Client: Which surface does my binder cover on its target, an antitoxin Xre/MbcA/ParS toxin-binding domain-containing protein from Dyella?

Target sequence: MIDRQEDRITTLIALVLRLVKESGEDAHFDAELWTRTWLATPLPALGGVPPISYLDSDGGYERVAQLLLRMQSGAFS

Starting binder, a 93-residue minibinder: MSLEEALELAADFIKKYAKKKKLSRAQRMFIHAAIDKWIYKDAKDLEDISKKTLKKILKKHKKSIKDLKKSYPESALEALKDAIDDFIEELDQ

The two are predicted to dock like this:
Amino acid sequence: MIDRQEDRITTLIALVLRLVKESGEDAHFDAELWTRTWLATPLPALGGVPPISYLDSDGGYERVAQLLLRMQSGAFS
Amino acid sequence: MSLEEALELAADFIKKYAKKKKLSRAQRMFIHAAIDKWIYKDAKDLEDISKKTLKKILKKHKKSIKDLKKSYPESALEALKDAIDDFIEELDQ
């Protein structure tokens, strides 16, 4: 279970890195630091709960991944 | 205005700004995340957030924006700095 959370964090870091690379940017930034900081930050879209607390369930993980993807597209929350 | 209204105002600004400046999806994501975090963390009364309070929050975080250098791509940081200035200007109208 804890290993599954770390696997999910790793996947989200990779999503951030892929977005940066697809945007034509050099990936000389700390994607792990950014992603872990974002996951630890209470978000209004989640009712003030940090996203990391959602990663223990399949549905919660999917919600967090979709939130991250929607921020990239400019879709409304 | 309420927290929800303030976040919508910021989202509307980010959408217009990203279109105008042709920001990448990465730049948009990083800007959106930073501004939402700052508003939610720093607003003292989430039911009564004034434009003056929003400007104060934005000005505060602009002063420390270099602290994000390690965790933000350089182009996203530059876009964020410019976006803050333009958002403050819009709030003055």

Consultant: It covers a largely hydrophobic patch of target helices, including Leu19, Val20, Trp34 and Met71, and the neighboring loops, mainly using its own second helix. All structures and binding effects here come from computation rather than measurement. Each variant is compared with the incumbent, the best design so far.

Client: With alanine 33 to isoleucine, is the binder predicted to become less sticky?

Consultant: Yes, less sticky. Ala33, in the second helix, touches target Trp34, and isoleucine also reaches Trp38 and Met71. But hydrogen bonds to target Ser23 and Asp30 disappear, suggesting that the added bulk shifts the binder.

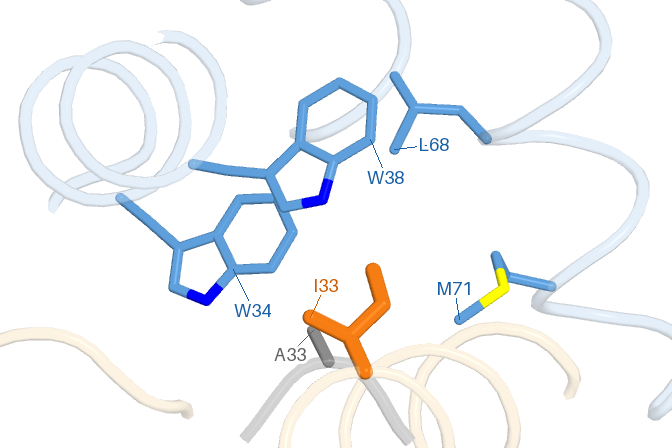
Alanine 33 to isoleucine by target Trp34, Trp38 and Met71, with the old side chain gray, the new orange and the target blue. In every panel, a dashed line is a polar contact in that particular model; the description keeps to bonds found in a majority of the models.

Client: Does tyrosine 40 to threonine hold on more tightly?

Consultant: Seemingly not; its predicted grip stays similar. The ring lies against target Pro42, Pro44 and Gly48, while threonine keeps only Pro44, so the wider coverage appears dispensable.

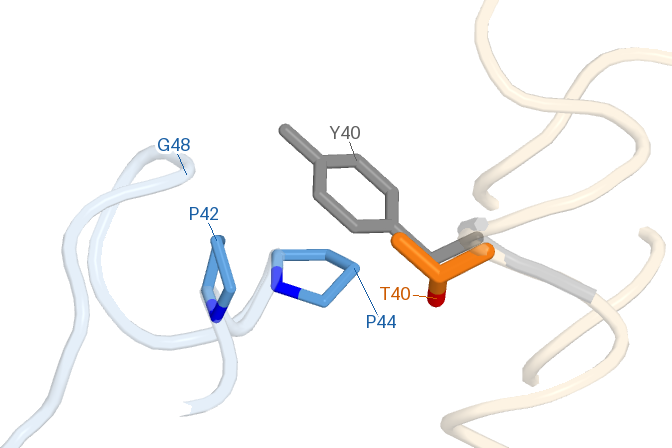
Tyrosine 40 to threonine by target Pro42, Pro44 and Gly48.

Client: Does phenylalanine 30 to leucine retain less affinity than the incumbent?

Consultant: Yes, it is predicted to retain less. Phe30 sits against target Val20, Phe29 and Trp34. Leucine loses Val20, and probably fills this aromatic corner less well.

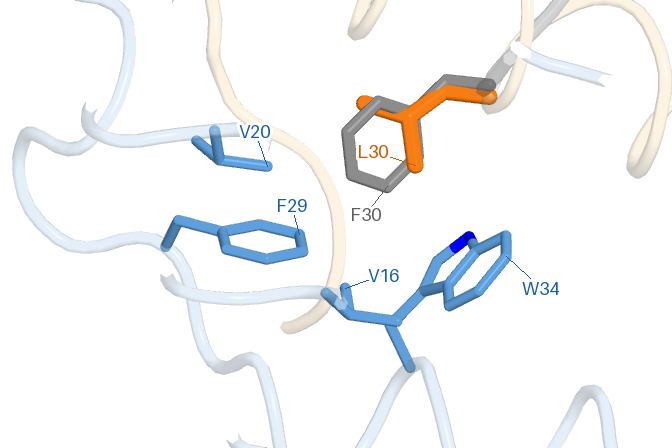
Phenylalanine 30 to leucine by target Val20, Phe29 and Trp34.

Client: Is lysine 41 to arginine expected to be less sticky?

Consultant: No, about equally sticky. Both are positive, and neither makes lasting contact with the target from this spot on the second helix.

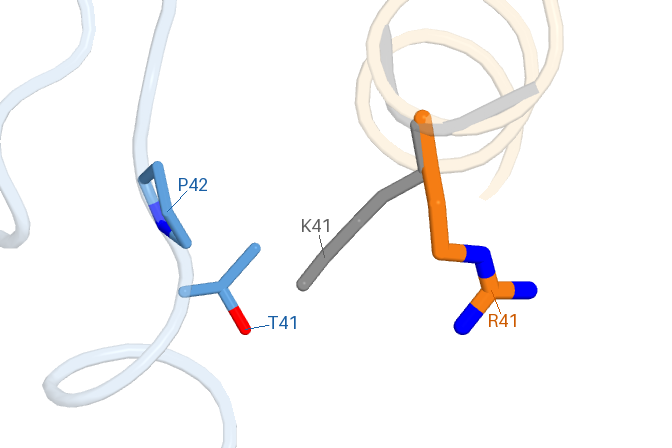
Lysine 41 to arginine near target Thr41 and Pro42.

Client: Does proline 73 to arginine tighten the hold?

Consultant: Seemingly not; the predicted grip loosens greatly. Pro73, in a binder loop, nestles against target Val20 and Phe29. With arginine, no reliable bound arrangement emerges. A long, charged chain may be a poor substitute for that compact, rigid ring.

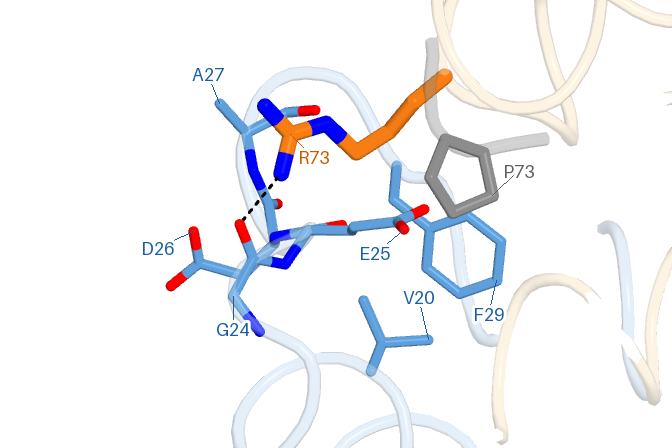
Proline 73 to arginine by target Val20, Glu25 and Phe29.

Client: Does tyrosine 72 to lysine retain less affinity?

Consultant: Yes, far less, as modelled. Tyr72, in the same loop, rests on target Trp34. The lysine variant's placement is uncertain, but losing the contact between rings is a plausible cause.

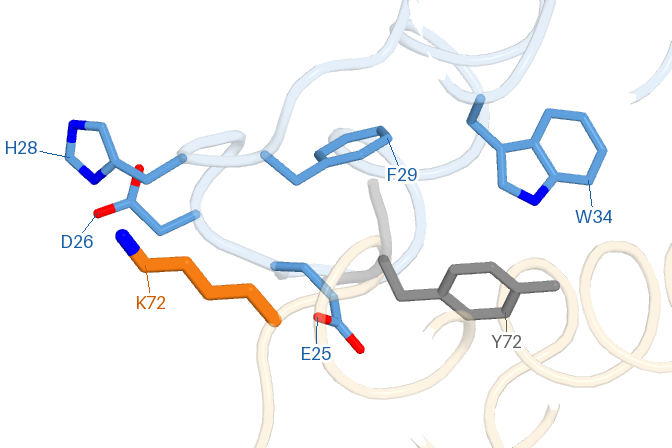
Tyrosine 72 to lysine, laid onto the earlier design's pose, near target Phe29 and Trp34.

Client: With leucine 7 to glutamate, does predicted stickiness fall?

Consultant: No, it stays about level. Both residues touch target Pro44 from the first helix, so this contact apparently tolerates a charge.

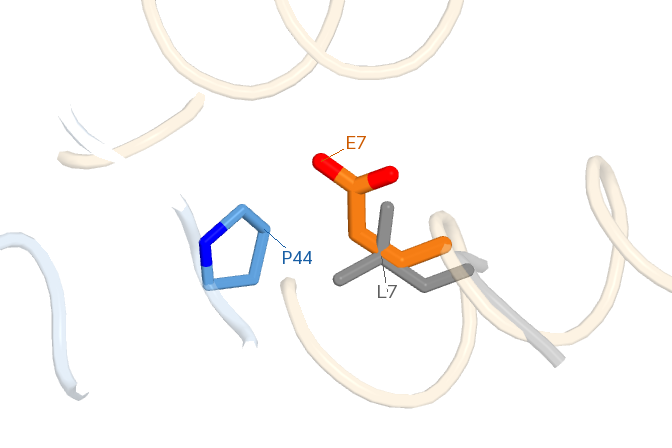
Leucine 7 to glutamate by target Pro44.

Client: Does tyrosine 72 to asparagine hold on more tightly?

Consultant: Seemingly not; its modelled grip is far looser. The ring against target Trp34 is gone, and the docking is again uncertain. Since asparagine is neutral, the missing ring explains both replacements better than lysine's charge does.

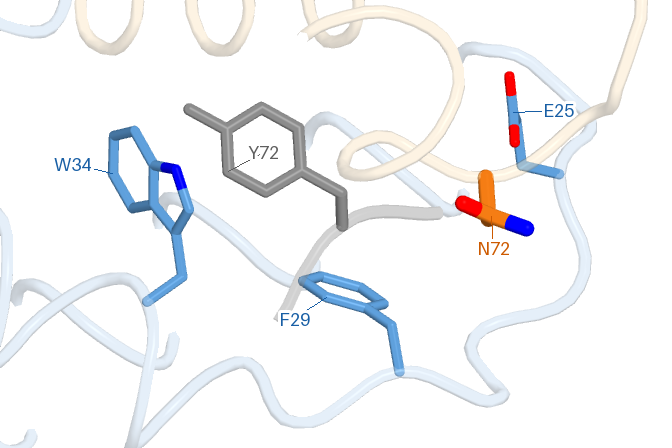
Tyrosine 72 to asparagine, laid onto the earlier design's pose, near target Glu25, Phe29 and Trp34.

Client: Does methionine 29 to threonine retain less affinity?

Consultant: Yes, far less is predicted. Met29 reaches from the second helix among target Leu19, Trp34, Leu68, Met71 and Gln72. Threonine hydrogen-bonds to the Gln72 backbone but loses Trp34 and Leu68, probably leaving a hydrophobic pocket underfilled.

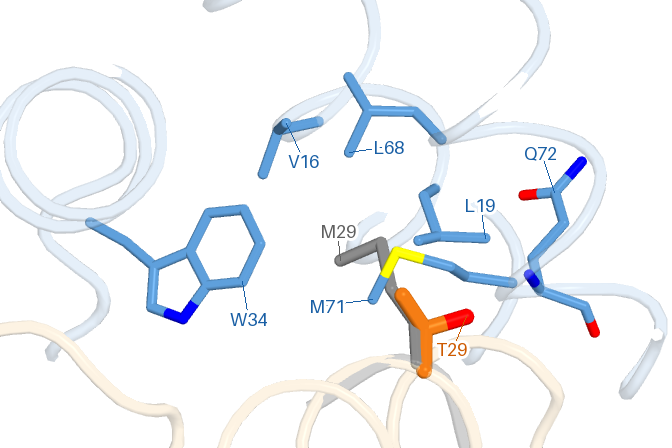
Methionine 29 to threonine among target Leu19, Trp34, Leu68, Met71 and Gln72.

Client: With aspartate 36 to glutamate, does the binder become less sticky?

Consultant: No, it is predicted to become stickier. Asp36 has no consistent target contact, whereas glutamate meets target Pro44. The charge is unchanged, so the extra carbon's reach is the likely benefit. This variant becomes the incumbent.

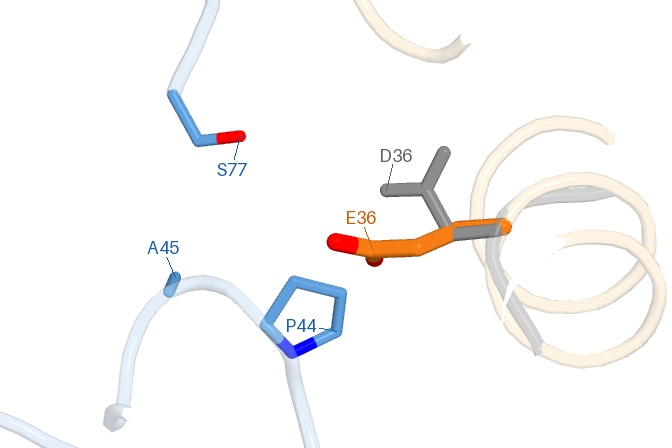
Aspartate 36 to glutamate near target Pro44, Ala45 and Ser77.

Client: Does methionine 29 to tryptophan grip more tightly?

Consultant: Seemingly not; the predicted grip loosens greatly. Tryptophan gains target Val16 but loses Leu19 and Gln72, and binder Ala26 loses its hydrogen bond to target Ser23. Taken with threonine, this suggests that the pocket needs methionine's size and flexibility.

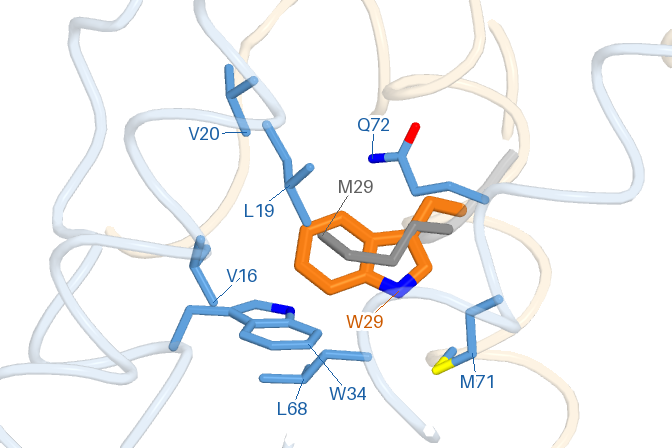
Methionine 29 to tryptophan among target Val16, Leu19, Trp34, Leu68 and Met71.

Client: With Glu36 in place, does proline 73 to arginine retain less affinity than the incumbent?

Consultant: Yes, it is predicted to retain less. Arginine gives up proline's contact with target Phe29 for packing and a backbone hydrogen bond with target His28. That apparently does not make up for the ring, so proline is favored in both backgrounds.

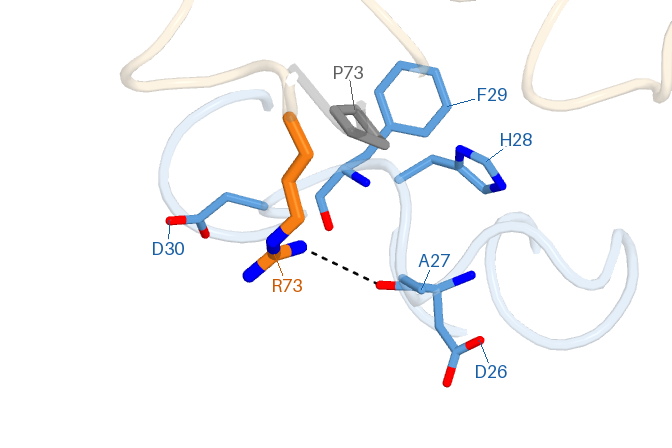
Proline 73 to arginine, with the old binder laid onto the new pose, by target His28 and Phe29.

Client: Is arginine 25 to lysine expected to be less sticky?

Consultant: No, about equally sticky. Both lean on target Gln72 from the start of the second helix, and either long, positive chain seems adequate.

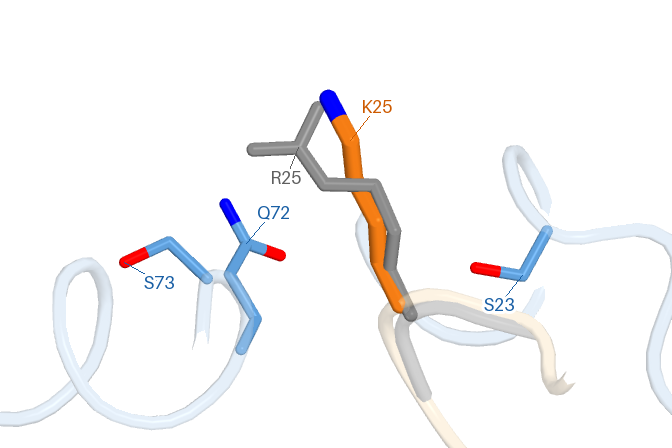
Arginine 25 to lysine near target Ser23, Gln72 and Ser73.

Client: Does arginine 28 to threonine hold on more tightly?

Consultant: Seemingly not; the computed grip stays similar. Contact moves from target Gly74 to Gln72 and Ser73, and binder Arg25 gains a salt bridge to target Glu22, with no clear net benefit.

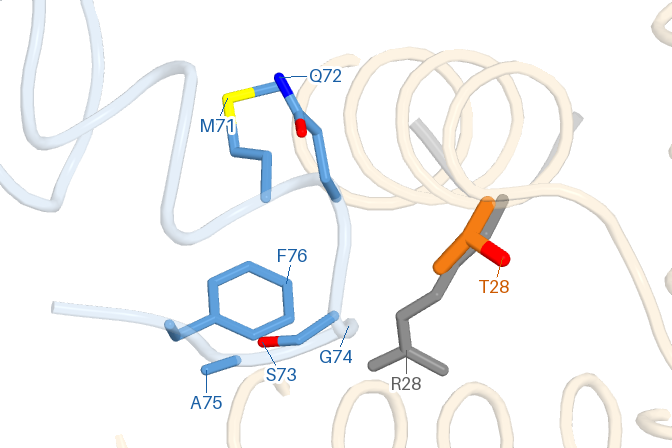
Arginine 28 to threonine by target Gln72, Ser73 and Gly74.

Client: Does isoleucine 14 to leucine retain less affinity?

Consultant: No, it is predicted to hold more. Neither residue steadily touches the target, so contacts do not explain the gain. Leucine generally suits helices better and might settle the binder's first helix. The new incumbent carries Leu14 and Glu36.

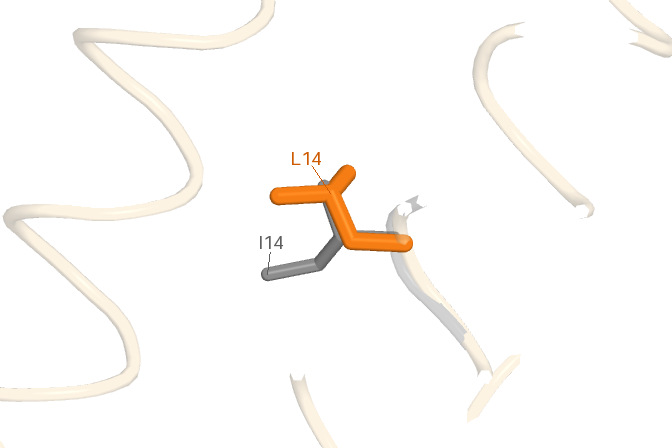
Isoleucine 14 to leucine, with no target residue close enough to draw.

Client: With glutamate 74 to proline, is the binder predicted to become less sticky?

Consultant: No, about equally sticky. Glu74, at the start of the fourth helix, lies near the similarly negative target Asp26. Proline removes that pairing and only grazes target Asp26 and His28, so any repulsion may be minor.

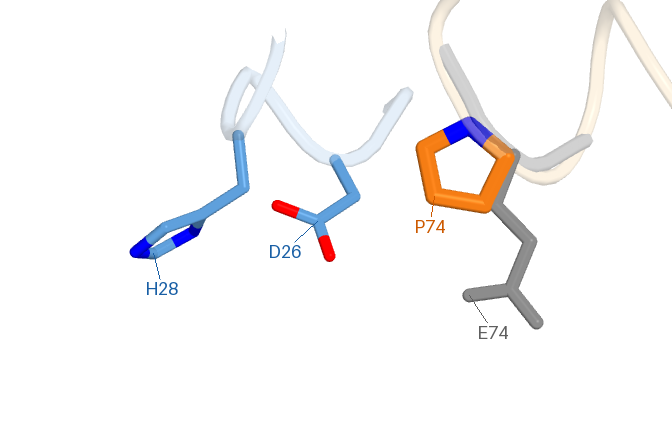
Glutamate 74 to proline near target Asp26 and His28.

Client: Does lysine 70 to tyrosine tighten the hold?

Consultant: Seemingly not; the predicted grip loosens. Lys70, in the third helix, forms a salt bridge with target Asp30 and packs against it and Leu33. Tyrosine keeps only the backbone hydrogen bond to Asp30. The lost charge pairing and packing probably outweigh a new hydrogen bond from binder Tyr72 to target Trp34.

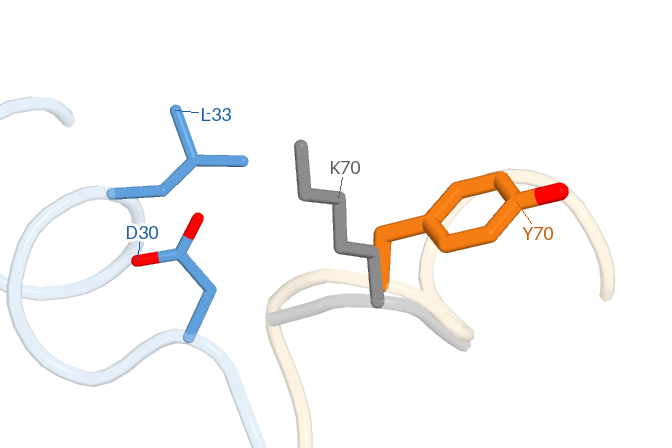
Lysine 70 to tyrosine by target Asp30 and Leu33.

Client: Does histidine 32 to valine retain less affinity?

Consultant: No, it is predicted to hold far more. His32 touches only target Met71, while valine adds Gly74, Ala75 and Phe76. Binder Ala10 and Leu14 also gain contact with target Phe76 and Gly74, respectively. A smaller, nonpolar side chain plausibly lets the target's tail settle against the first two helices. Val32 is carried forward.

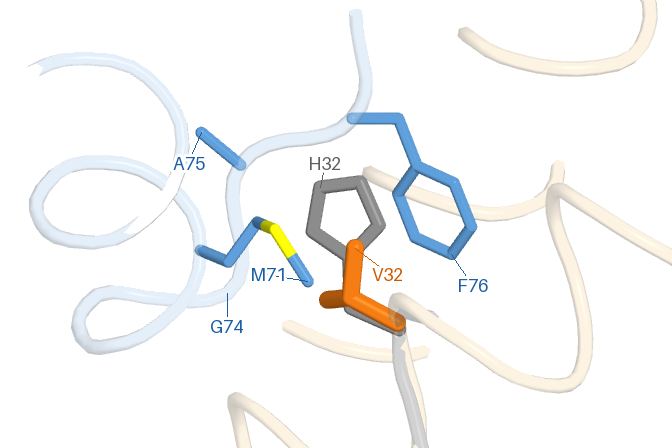
Histidine 32 to valine by target Met71, Gly74, Ala75 and Phe76.

Client: Which design is best overall?

Consultant: The one combining aspartate 36 to glutamate, isoleucine 14 to leucine and histidine 32 to valine. It is predicted to bind far better than the start, with a confidently modelled interface.

Its sequence: MSLEEALELAADFLKKYAKKKKLSRAQRMFIVAAIEKWIYKDAKDLEDISKKTLKKILKKHKKSIKDLKKSYPESALEALKDAIDDFIEELDQ

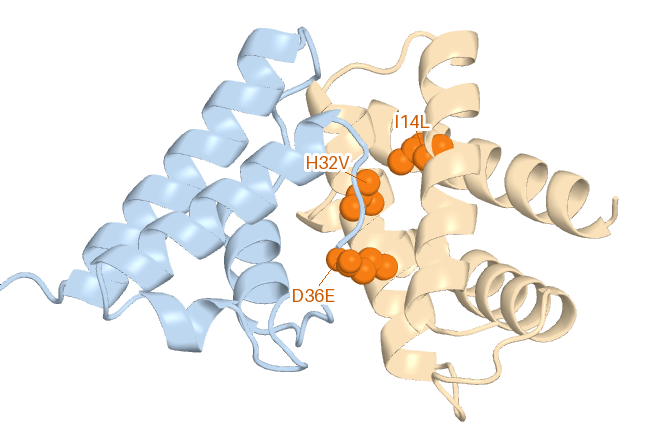
The final complex, with the target pale blue, the binder pale orange and the side chains that differ from the start as orange spheres.

Client: What does this target want from a binder?

Consultant: The predictions favor a closely fitted hydrophobic center: flexible Met29 in the pocket by target Leu19, Trp34 and Met71, aromatic Phe30 and Tyr72 against target Trp34, small Ala33, and compact Pro73 against target Phe29. They also favor small, nonpolar Val32 against the target's tail, with Leu14 alongside it in the final model.

At the rim, they favor positive Lys70 by target Asp30, and Glu36, long enough to reach target Pro44 and, in the final model, hydrogen-bond to Ser77. Binder positions 7, 25, 28, 40, 41 and 74 tolerate the replacements tried. The predictions argue against shrinking or enlarging Met29, adding bulk at 33, removing the rings at 30, 72 and 73, or trading Lys70 for a neutral aromatic residue.